# Side-chain swaps in a minibinder against a plasmid stabilization system protein

The surface covered by this 88-residue minibinder lay along two helices and an adjoining strand of a plasmid stabilization system protein from Lacipirellulaceae. It was largely nonpolar, with glutamates around its edges, and the binder faced it with its second and third helices. All structures and binding outcomes below were predicted by computation, and none is an experimental result.

Target sequence: MSYSVFVTEEAQRQLLSSAVWWAQHRSVEQAERWLAGFESSIAGLSENADRHLLAAEDGSFDFDLRQLNFGVSGKPTHRALFRIHGSVVEVLAVRHLSQRDLKSGDL

Starting binder: DEDEEEEEFFELFEELGKLVKGASEKEQKLIKLLLRLFFFTTRFNVKVDDDEDDKERKKERKFRWKRSRYRILKEILKIIKEVKEKDK

Backbone model:
Amino acid sequence: MSYSVFVTEEAQRQLLSSAVWWAQHRSVEQAERWLAGFESSIAGLSENADRHLLAAEDGSFDFDLRQLNFGVSGKPTHRALFRIHGSVVEVLAVRHLSQRDLKSGDL
Amino acid sequence: DEDEEEEEFFELFEELGKLVKGASEKEQKLIKLLLRLFFFTTRFNVKVDDDEDDKERKKERKFRWKRSRYRILKEILKIIKEVKEKDK
Repeated sequence: MSYSVFVTEEAQRQLLSSAVWWAQHRSVEQAERWLAGFESSIAGLSENADRHLLAAEDGSFDFDLRQLNFGVSGKPTHRALFRIHGSVVEVLAVRHLSQRDLKSGDL
Repeated sequence: DEDEEEEEFFELFEELGKLVKGASEKEQKLIKLLLRLFFFTTRFNVKVDDDEDDKERKKERKFRWKRSRYRILKEILKIIKEVKEKDK
């Protein structure tokens, strides 16, 4: 099944914050690689969103919350949290893997 | 309302152009990175909007999407200004 992908405003802010962190604490080149990893992973969701595992937070939502891990050079550092709503994949959040579990009030 | 929104975007892009012209090579790379993020997320969200069947929901989604685009671009400008101030 083919999906259209939507990135919420909150997820975009989280992407901005993380990209700036990479650029300032590592390098712009690492930030570019990290963002390319996100872009590639999200593009793949158009074909495979329903194959991703439910997030650890799944019992806390009235929908199936799924996650996709991504990072730099094959090492995951972050996860994109998303749901499937009809033919649309909504990316709801982008968080560092070390952050606490997402709660329904966070969305 | 649409004419006012387009003027607001144009003003933000004009300000961005001024920041780029005065930017160091490192700052220009950061600007390009953040704009890449802005445009590829815009591309995804525009595609979803075009697939909407309900005319009333489509109008509401377009309005919210345009306001969201403005807010994100404004945030990017704020980030660039903060980075440039720290580099002085």

Each variant was made from the best design so far and compared with it. Swaps always refer to binder residues.

## 1. L37I and S68E

With L37I in helix 2 and S68E in helix 3, the design ranked better. Ile37 kept the leucine's nonpolar contacts with target Leu15, Leu16 and Leu35. Ser68 had hydrogen-bonded to target Glu9, whereas the longer Glu68 lay against that residue and hydrogen-bonded to target Gln12. Binder Leu30 and Leu33 also reached target Val20 and Ala19, respectively, although some other contacts lapsed. Either swap could have supplied the gain, and both were carried forward.

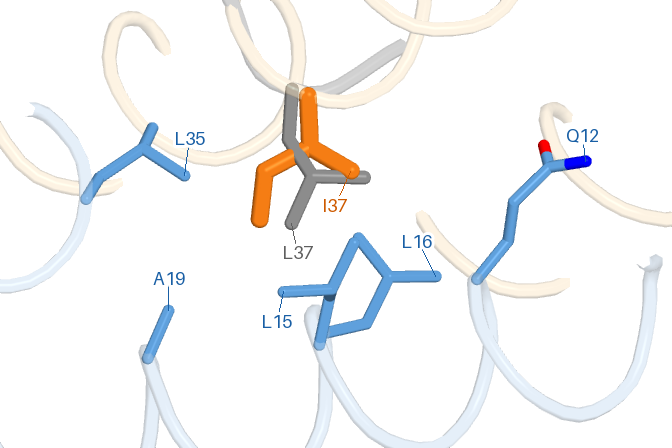
L37I beside target Leu15, Leu16 and Leu35, with the old side chain gray, the new one orange and target residues blue. Dashes in these pictures mark polar contacts in a single prediction; the text follows the consensus of the predictions, so the two can differ.

## 2. R36N and N45Q

The helix 2 swaps R36N and N45Q left the ranking about the same. Short, neutral Asn36 lost the arginine's salt bridge to target Glu39 and only grazed target Leu35. Gln45 preserved the hydrogen bond to the backbone of target Val7, while its packing moved from target Phe6 and Val7 to Gln12. The salt bridge therefore seemed dispensable in this setting. Neither swap was kept.

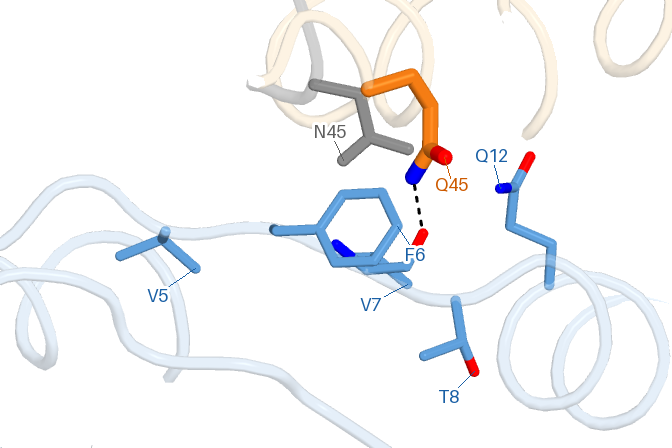
N45Q with target Phe6, Val7 and Gln12.

## 3. F44L, R61L and K78E

A variant combining F44L, R61L and K78E ranked about level with the best design so far. In helix 2, the smaller Leu44 held on to target Val5 but lost the ring's contacts with target Ile42 and Ala43. In helix 3, Leu61 met target Phe6, where the arginine had lacked a steady partner, and position 78 stayed clear of the target. Binder Glu68 and Arg69 lost their hydrogen bonds to target Gln12. Gains and losses may have cancelled, and the variant was set aside.

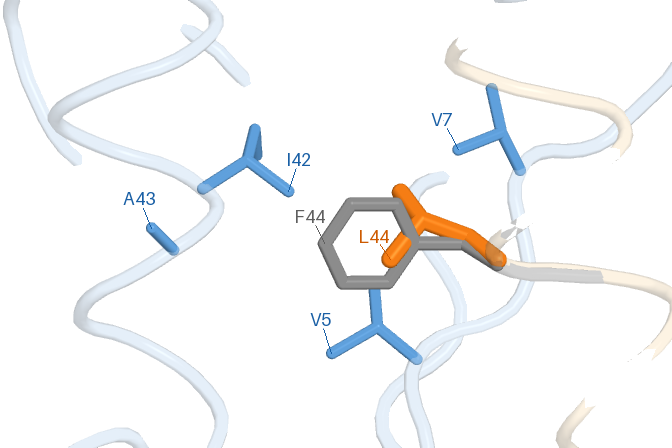
F44L near target Val5, Ile42 and Ala43.

## 4. K47R and R69L

After K47R in helix 2 and R69L in helix 3, the design ranked far worse. Lys47 had only brushed target Ser4, and Arg47 made no lasting contact. Leu69 could not replace the arginine's hydrogen bond to target Gln12, and binder Glu68 lost its bond there too. Since the same bonds had vanished harmlessly in variant 3, the contacts did not account for so large a drop. Both swaps were discarded.

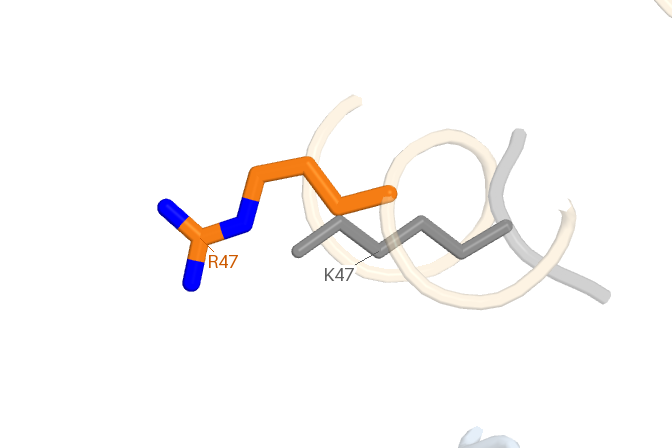
K47R, with no target residue close enough to be drawn.

## 5. L33F and I72W

The variant carrying L33F and I72W was expected to be a much weaker binder. Leu33 in helix 2 had sat among target Ala19, Ala31, Glu32 and Leu35, and Ile72 in helix 3 against target Glu9 and Gln12. With the aromatic replacements, the complex could not be modelled reliably. One or both rings may have been too bulky for these sites, and neither was retained.

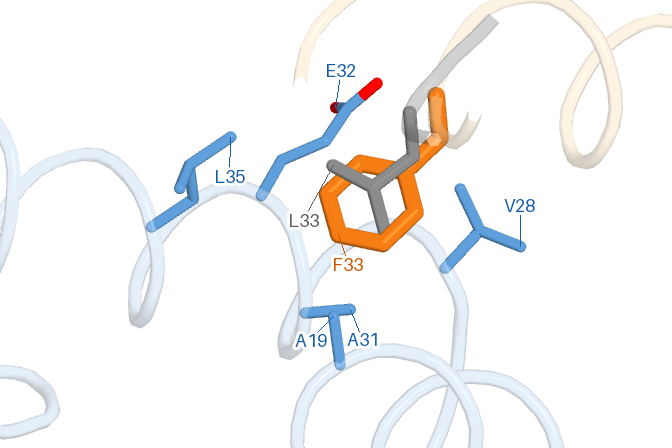
L33F among target Ala19, Ala31, Glu32 and Leu35.

## 6. N45Q, E68K and R71I

Together, N45Q, E68K and R71I ranked worse. This time Gln45 merely skimmed target Ser4, and the hydrogen bond to the target Val7 backbone came instead from Lys68, which also lay against target Phe6 and Gln12. Nonpolar Ile71 in helix 3 gave up the arginine's salt bridge to target Glu9. As N45Q had been tolerated in variant 2, the helix 3 swaps were the likelier cause. The best design so far stood.

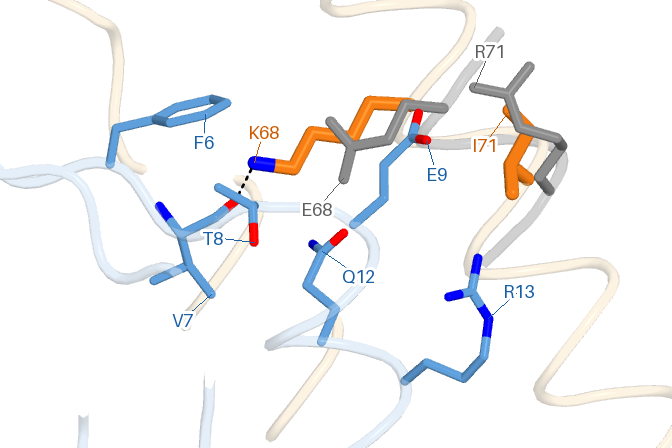
E68K and R71I near target Phe6, Val7, Glu9 and Gln12.

## 7. F40T, R71K and E75H

The ranking barely moved with F40T, R71K and E75H. Phe40 in helix 2 had covered target Phe38, Glu39 and Ile42, while the small, polar Thr40 reached only Glu39 and hydrogen-bonded to it. Lys71 lost the salt bridge to target Glu9, and His75 in helix 3 replaced a salt bridge to target Arg13 with a hydrogen bond. The new bonds may have offset the losses. None of these swaps went forward.

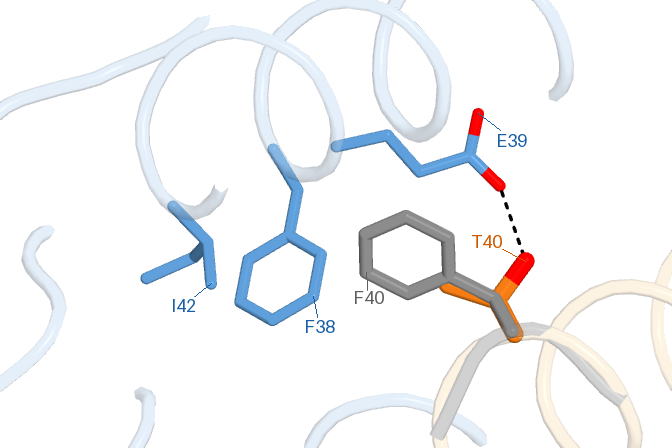
F40T with target Phe38, Glu39 and Ile42.

## 8. K29R, R71S and I76Y

Introducing K29R, R71S and I76Y gave a design that ranked far worse. Arg29 in helix 2 stayed against target Val28 but moved its salt bridge from target Glu29 to Glu32. Ser71 offered target Glu9 a hydrogen bond in place of a charge pair, and Tyr76 in helix 3 touched target Leu16 as the isoleucine had. Binder Leu30 and Leu33 lost target Val20 and Ala19. The bulky tyrosine might have disturbed the fit, but no swap was tested alone, and all were dropped.

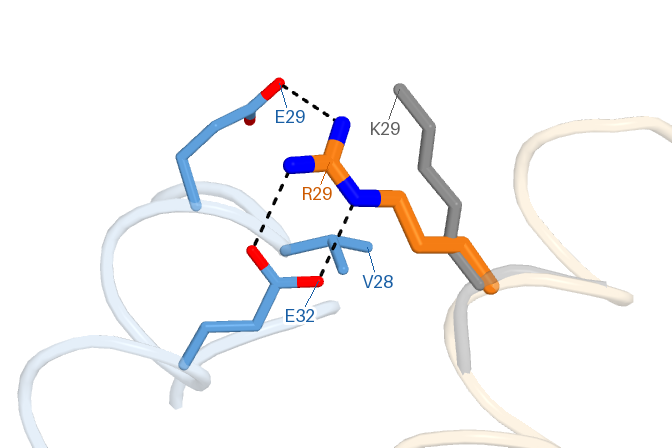
K29R beside target Val28, Glu29 and Glu32.

## 9. F40Y, T41M and F44R

A much weaker binder was expected from the helix 2 swaps F40Y, T41M and F44R. The original residues had covered a mostly nonpolar patch that included target Val5, Val7, Phe38 and Ile42, with Thr41 also hydrogen-bonding to target Gln12. No dependable bound arrangement emerged for the variant. Adding a hydroxyl, a longer side chain and a charge to this patch plausibly caused crowding or buried polar groups without partners. The swaps were not adopted.

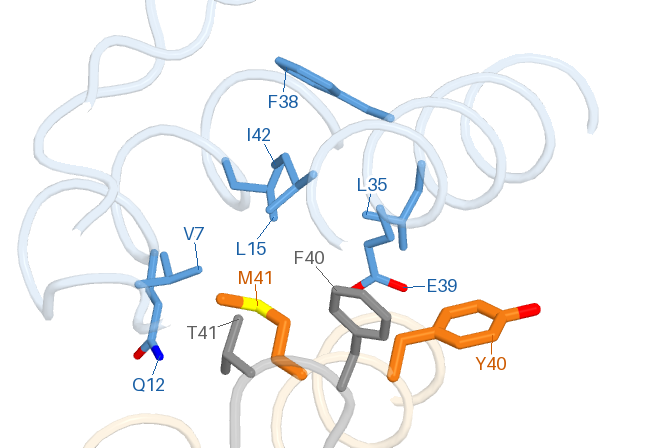
T41M and F40Y near target Val7, Gln12, Phe38 and Ile42.

## 10. L33I, F44L and E75L

The combination of L33I, F44L and E75L ranked better. Ile33 kept target Ala31 and Glu32 and exchanged Ala19 and Leu35 for Val28. Leu44 again touched only target Val5. Leu75 gave up the salt bridge to target Arg13 and packed against that residue and target Leu16, a nonpolar neighbour that should suit leucine more than glutamate. F44L had appeared in variant 3 without a net gain, which hinted at the other swaps. All three were carried forward.

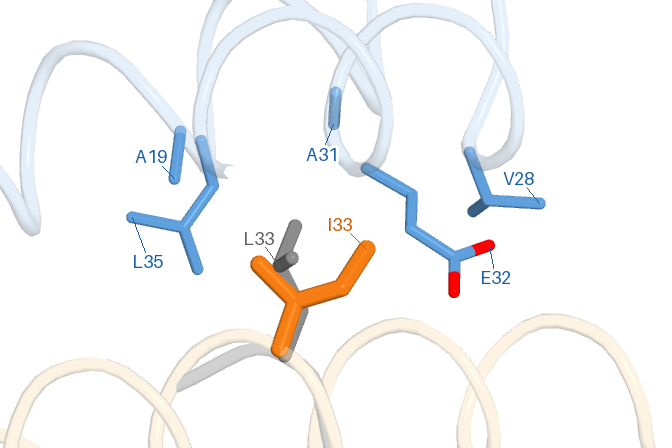
L33I with target Ala19, Val28, Ala31, Glu32 and Leu35.

## 11. L30F, R61V and R71K

With L30F, R61V and R71K, the design was expected to be a weaker binder. Phe30 in helix 2 added target Ala23 to the leucine's contact with Val20, Val61 reached target Phe6, and Lys71 kept the salt bridge to target Glu9. However, binder Lys29 lost target Val28 and Glu29, and binder Val48 lost target Val88. These losses at both ends of the helix 2 contact suggested a shift in its seating. The variant was not kept.

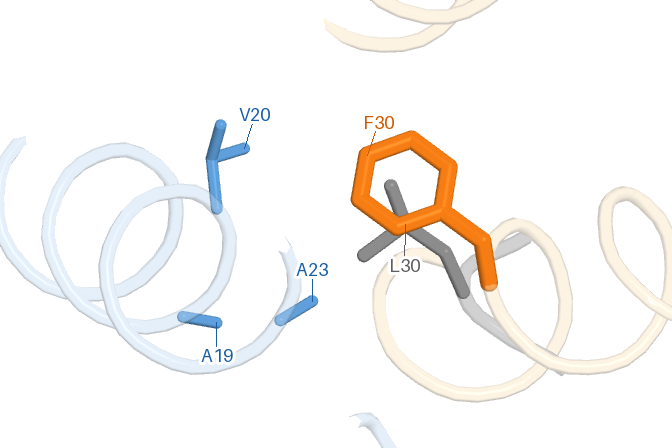
L30F near target Ala19, Val20 and Ala23.

## 12. E14K, T41A and E60A

E14K, T41A and E60A made no appreciable difference to the ranking. Positions 14 in helix 1 and 60 in helix 3 had no steady target partner before or after. Ala41 still lay against target Gln12, but lost the threonine's hydrogen bond to it and the contact with target Val7. That hydroxyl apparently contributed little. The best design so far was unchanged.

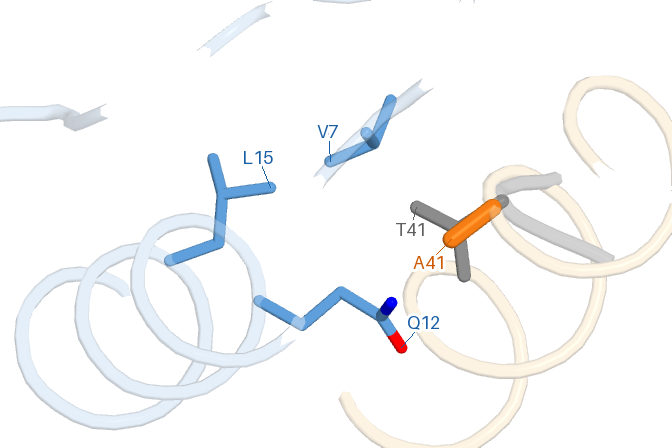
T41A beside target Val7, Gln12 and Leu15.

## 13. L16I, T41A and W65I

The variant with L16I, T41A and W65I was expected to be a stronger binder. Binder position 16, in helix 1, remained off the interface, and Ala41 now touched both target Val7 and Gln12. Trp65 in helix 3 had made no steady contact, whereas Ile65 settled against target Phe6, as did binder Arg61 and Arg64. Hydrogen bonds to target Gln12 from positions 41, 68 and 69 disappeared. Given the neutral result of variant 12, closer packing around the Phe6 ring was a plausible, though unisolated, source of the gain. All three swaps were carried forward.

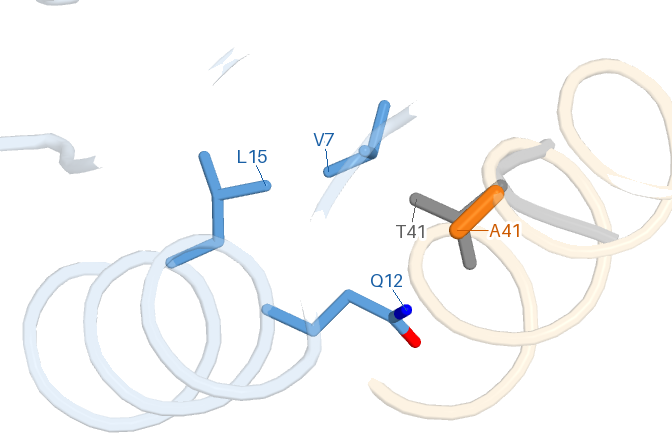
T41A with target Val7, Gln12 and Leu15.

## 14. F40H and I76V

Pairing F40H with I76V produced a variant that ranked far worse. Phe40 had rested on target Phe38, Glu39 and Ile42, and Ile76 on target Leu16, but the new complex could not be placed with confidence. Both swaps reduced nonpolar surface. Because threonine had been tolerated at position 40 in variant 7, loss of the phenyl ring alone was an incomplete explanation. Neither swap was retained.

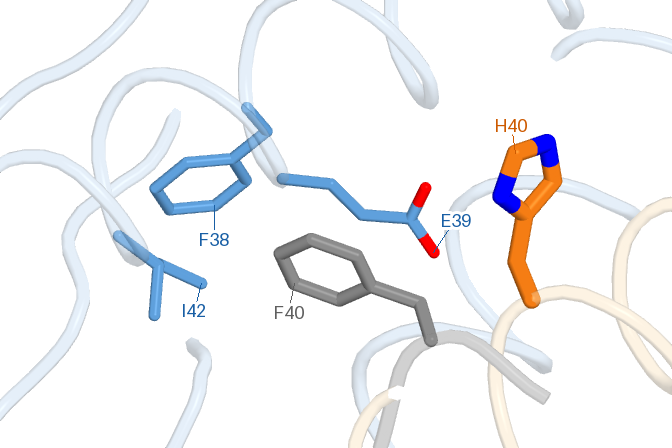
F40H near target Phe38, Glu39 and Ile42.

## 15. I33V and N45I

The design bearing I33V and N45I ranked far worse. The shorter Val33 kept target Glu32 but lost Ala31. Ile45 left target Phe6 and, lacking a side-chain amide, could not hydrogen-bond to the target Val7 backbone. Binder Val48 also lost target Ser4 and Val5, and binder Phe40 lost target Phe38. The hold on the target's strand appeared to have loosened, although I33V may have shared the cost. Both were discarded.

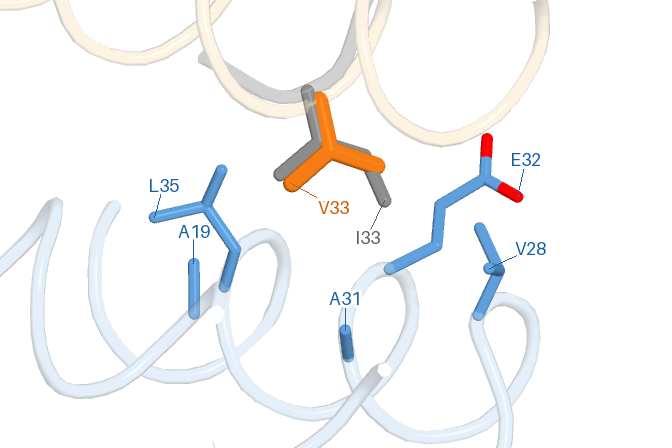
I33V among target Val28, Ala31 and Glu32.

## 16. K29S, E68R and R71K

K29S, E68R and R71K yielded what was expected to be a weaker binder. Ser29 stayed on target Val28 but lost the salt bridge to target Glu29. Arg68 removed a like-charge pairing with target Glu9 yet hardly reached it, and Lys71 made no salt bridge there. Binder Arg61 and Arg64 left target Phe6, and Arg64 also lost its salt bridge to target Glu90. These losses probably outweighed any relief of repulsion, and the swaps were not kept.

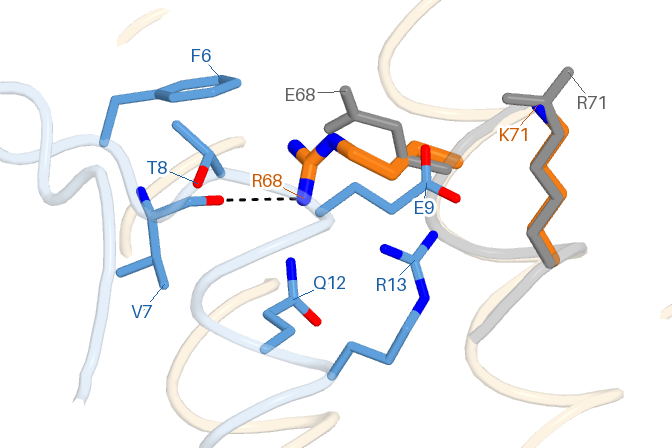
E68R and R71K near target Phe6, Glu9 and Arg13.

## The final design and what the target favors

Variant 13 was the overall best. It carried L16I, L33I, L37I, T41A, F44L, W65I, S68E and E75L, and it ranked far better than the start, with a confidently predicted interface.

Final binder: DEDEEEEEFFELFEEIGKLVKGASEKEQKLIKILLRIFFFATRLNVKVDDDEDDKERKKERKFRIKRERYRILKLILKIIKEVKEKDK

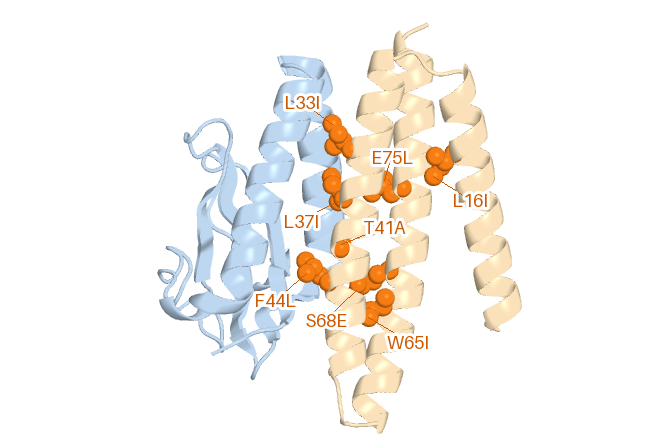
The whole final complex, with the target pale blue, the binder pale orange and side chains that differ from the start as orange spheres.

The predictions favored a compact, nonpolar face on binder helix 2. Ile33 and Ile37 covered the target helices around Ala31, Leu16 and Leu35, Phe40 covered target Phe38 and Ile42, and Ala41, Leu44 and Val48 followed the target strand from Val7 to Ser4. An amide at binder position 45 suited the backbone of target Val7. On helix 3, the favored side chains were aliphatic, with Ile65 on target Phe6 and Ile72, Leu75 and Ile76 around target Leu16.

At the rim, the predictions favored keeping binder Lys29, Arg64 and Arg71 opposite target Glu29, Glu90 and Glu9, while hydrogen bonds to target Gln12 seemed expendable. Although swaps were only tested in combination, the results argued against large aromatics at binder positions 33, 72 and 76, valine at 33 or 76, a nonpolar residue at 45, a positive charge at 68, and added bulk or charge at 41 and 44.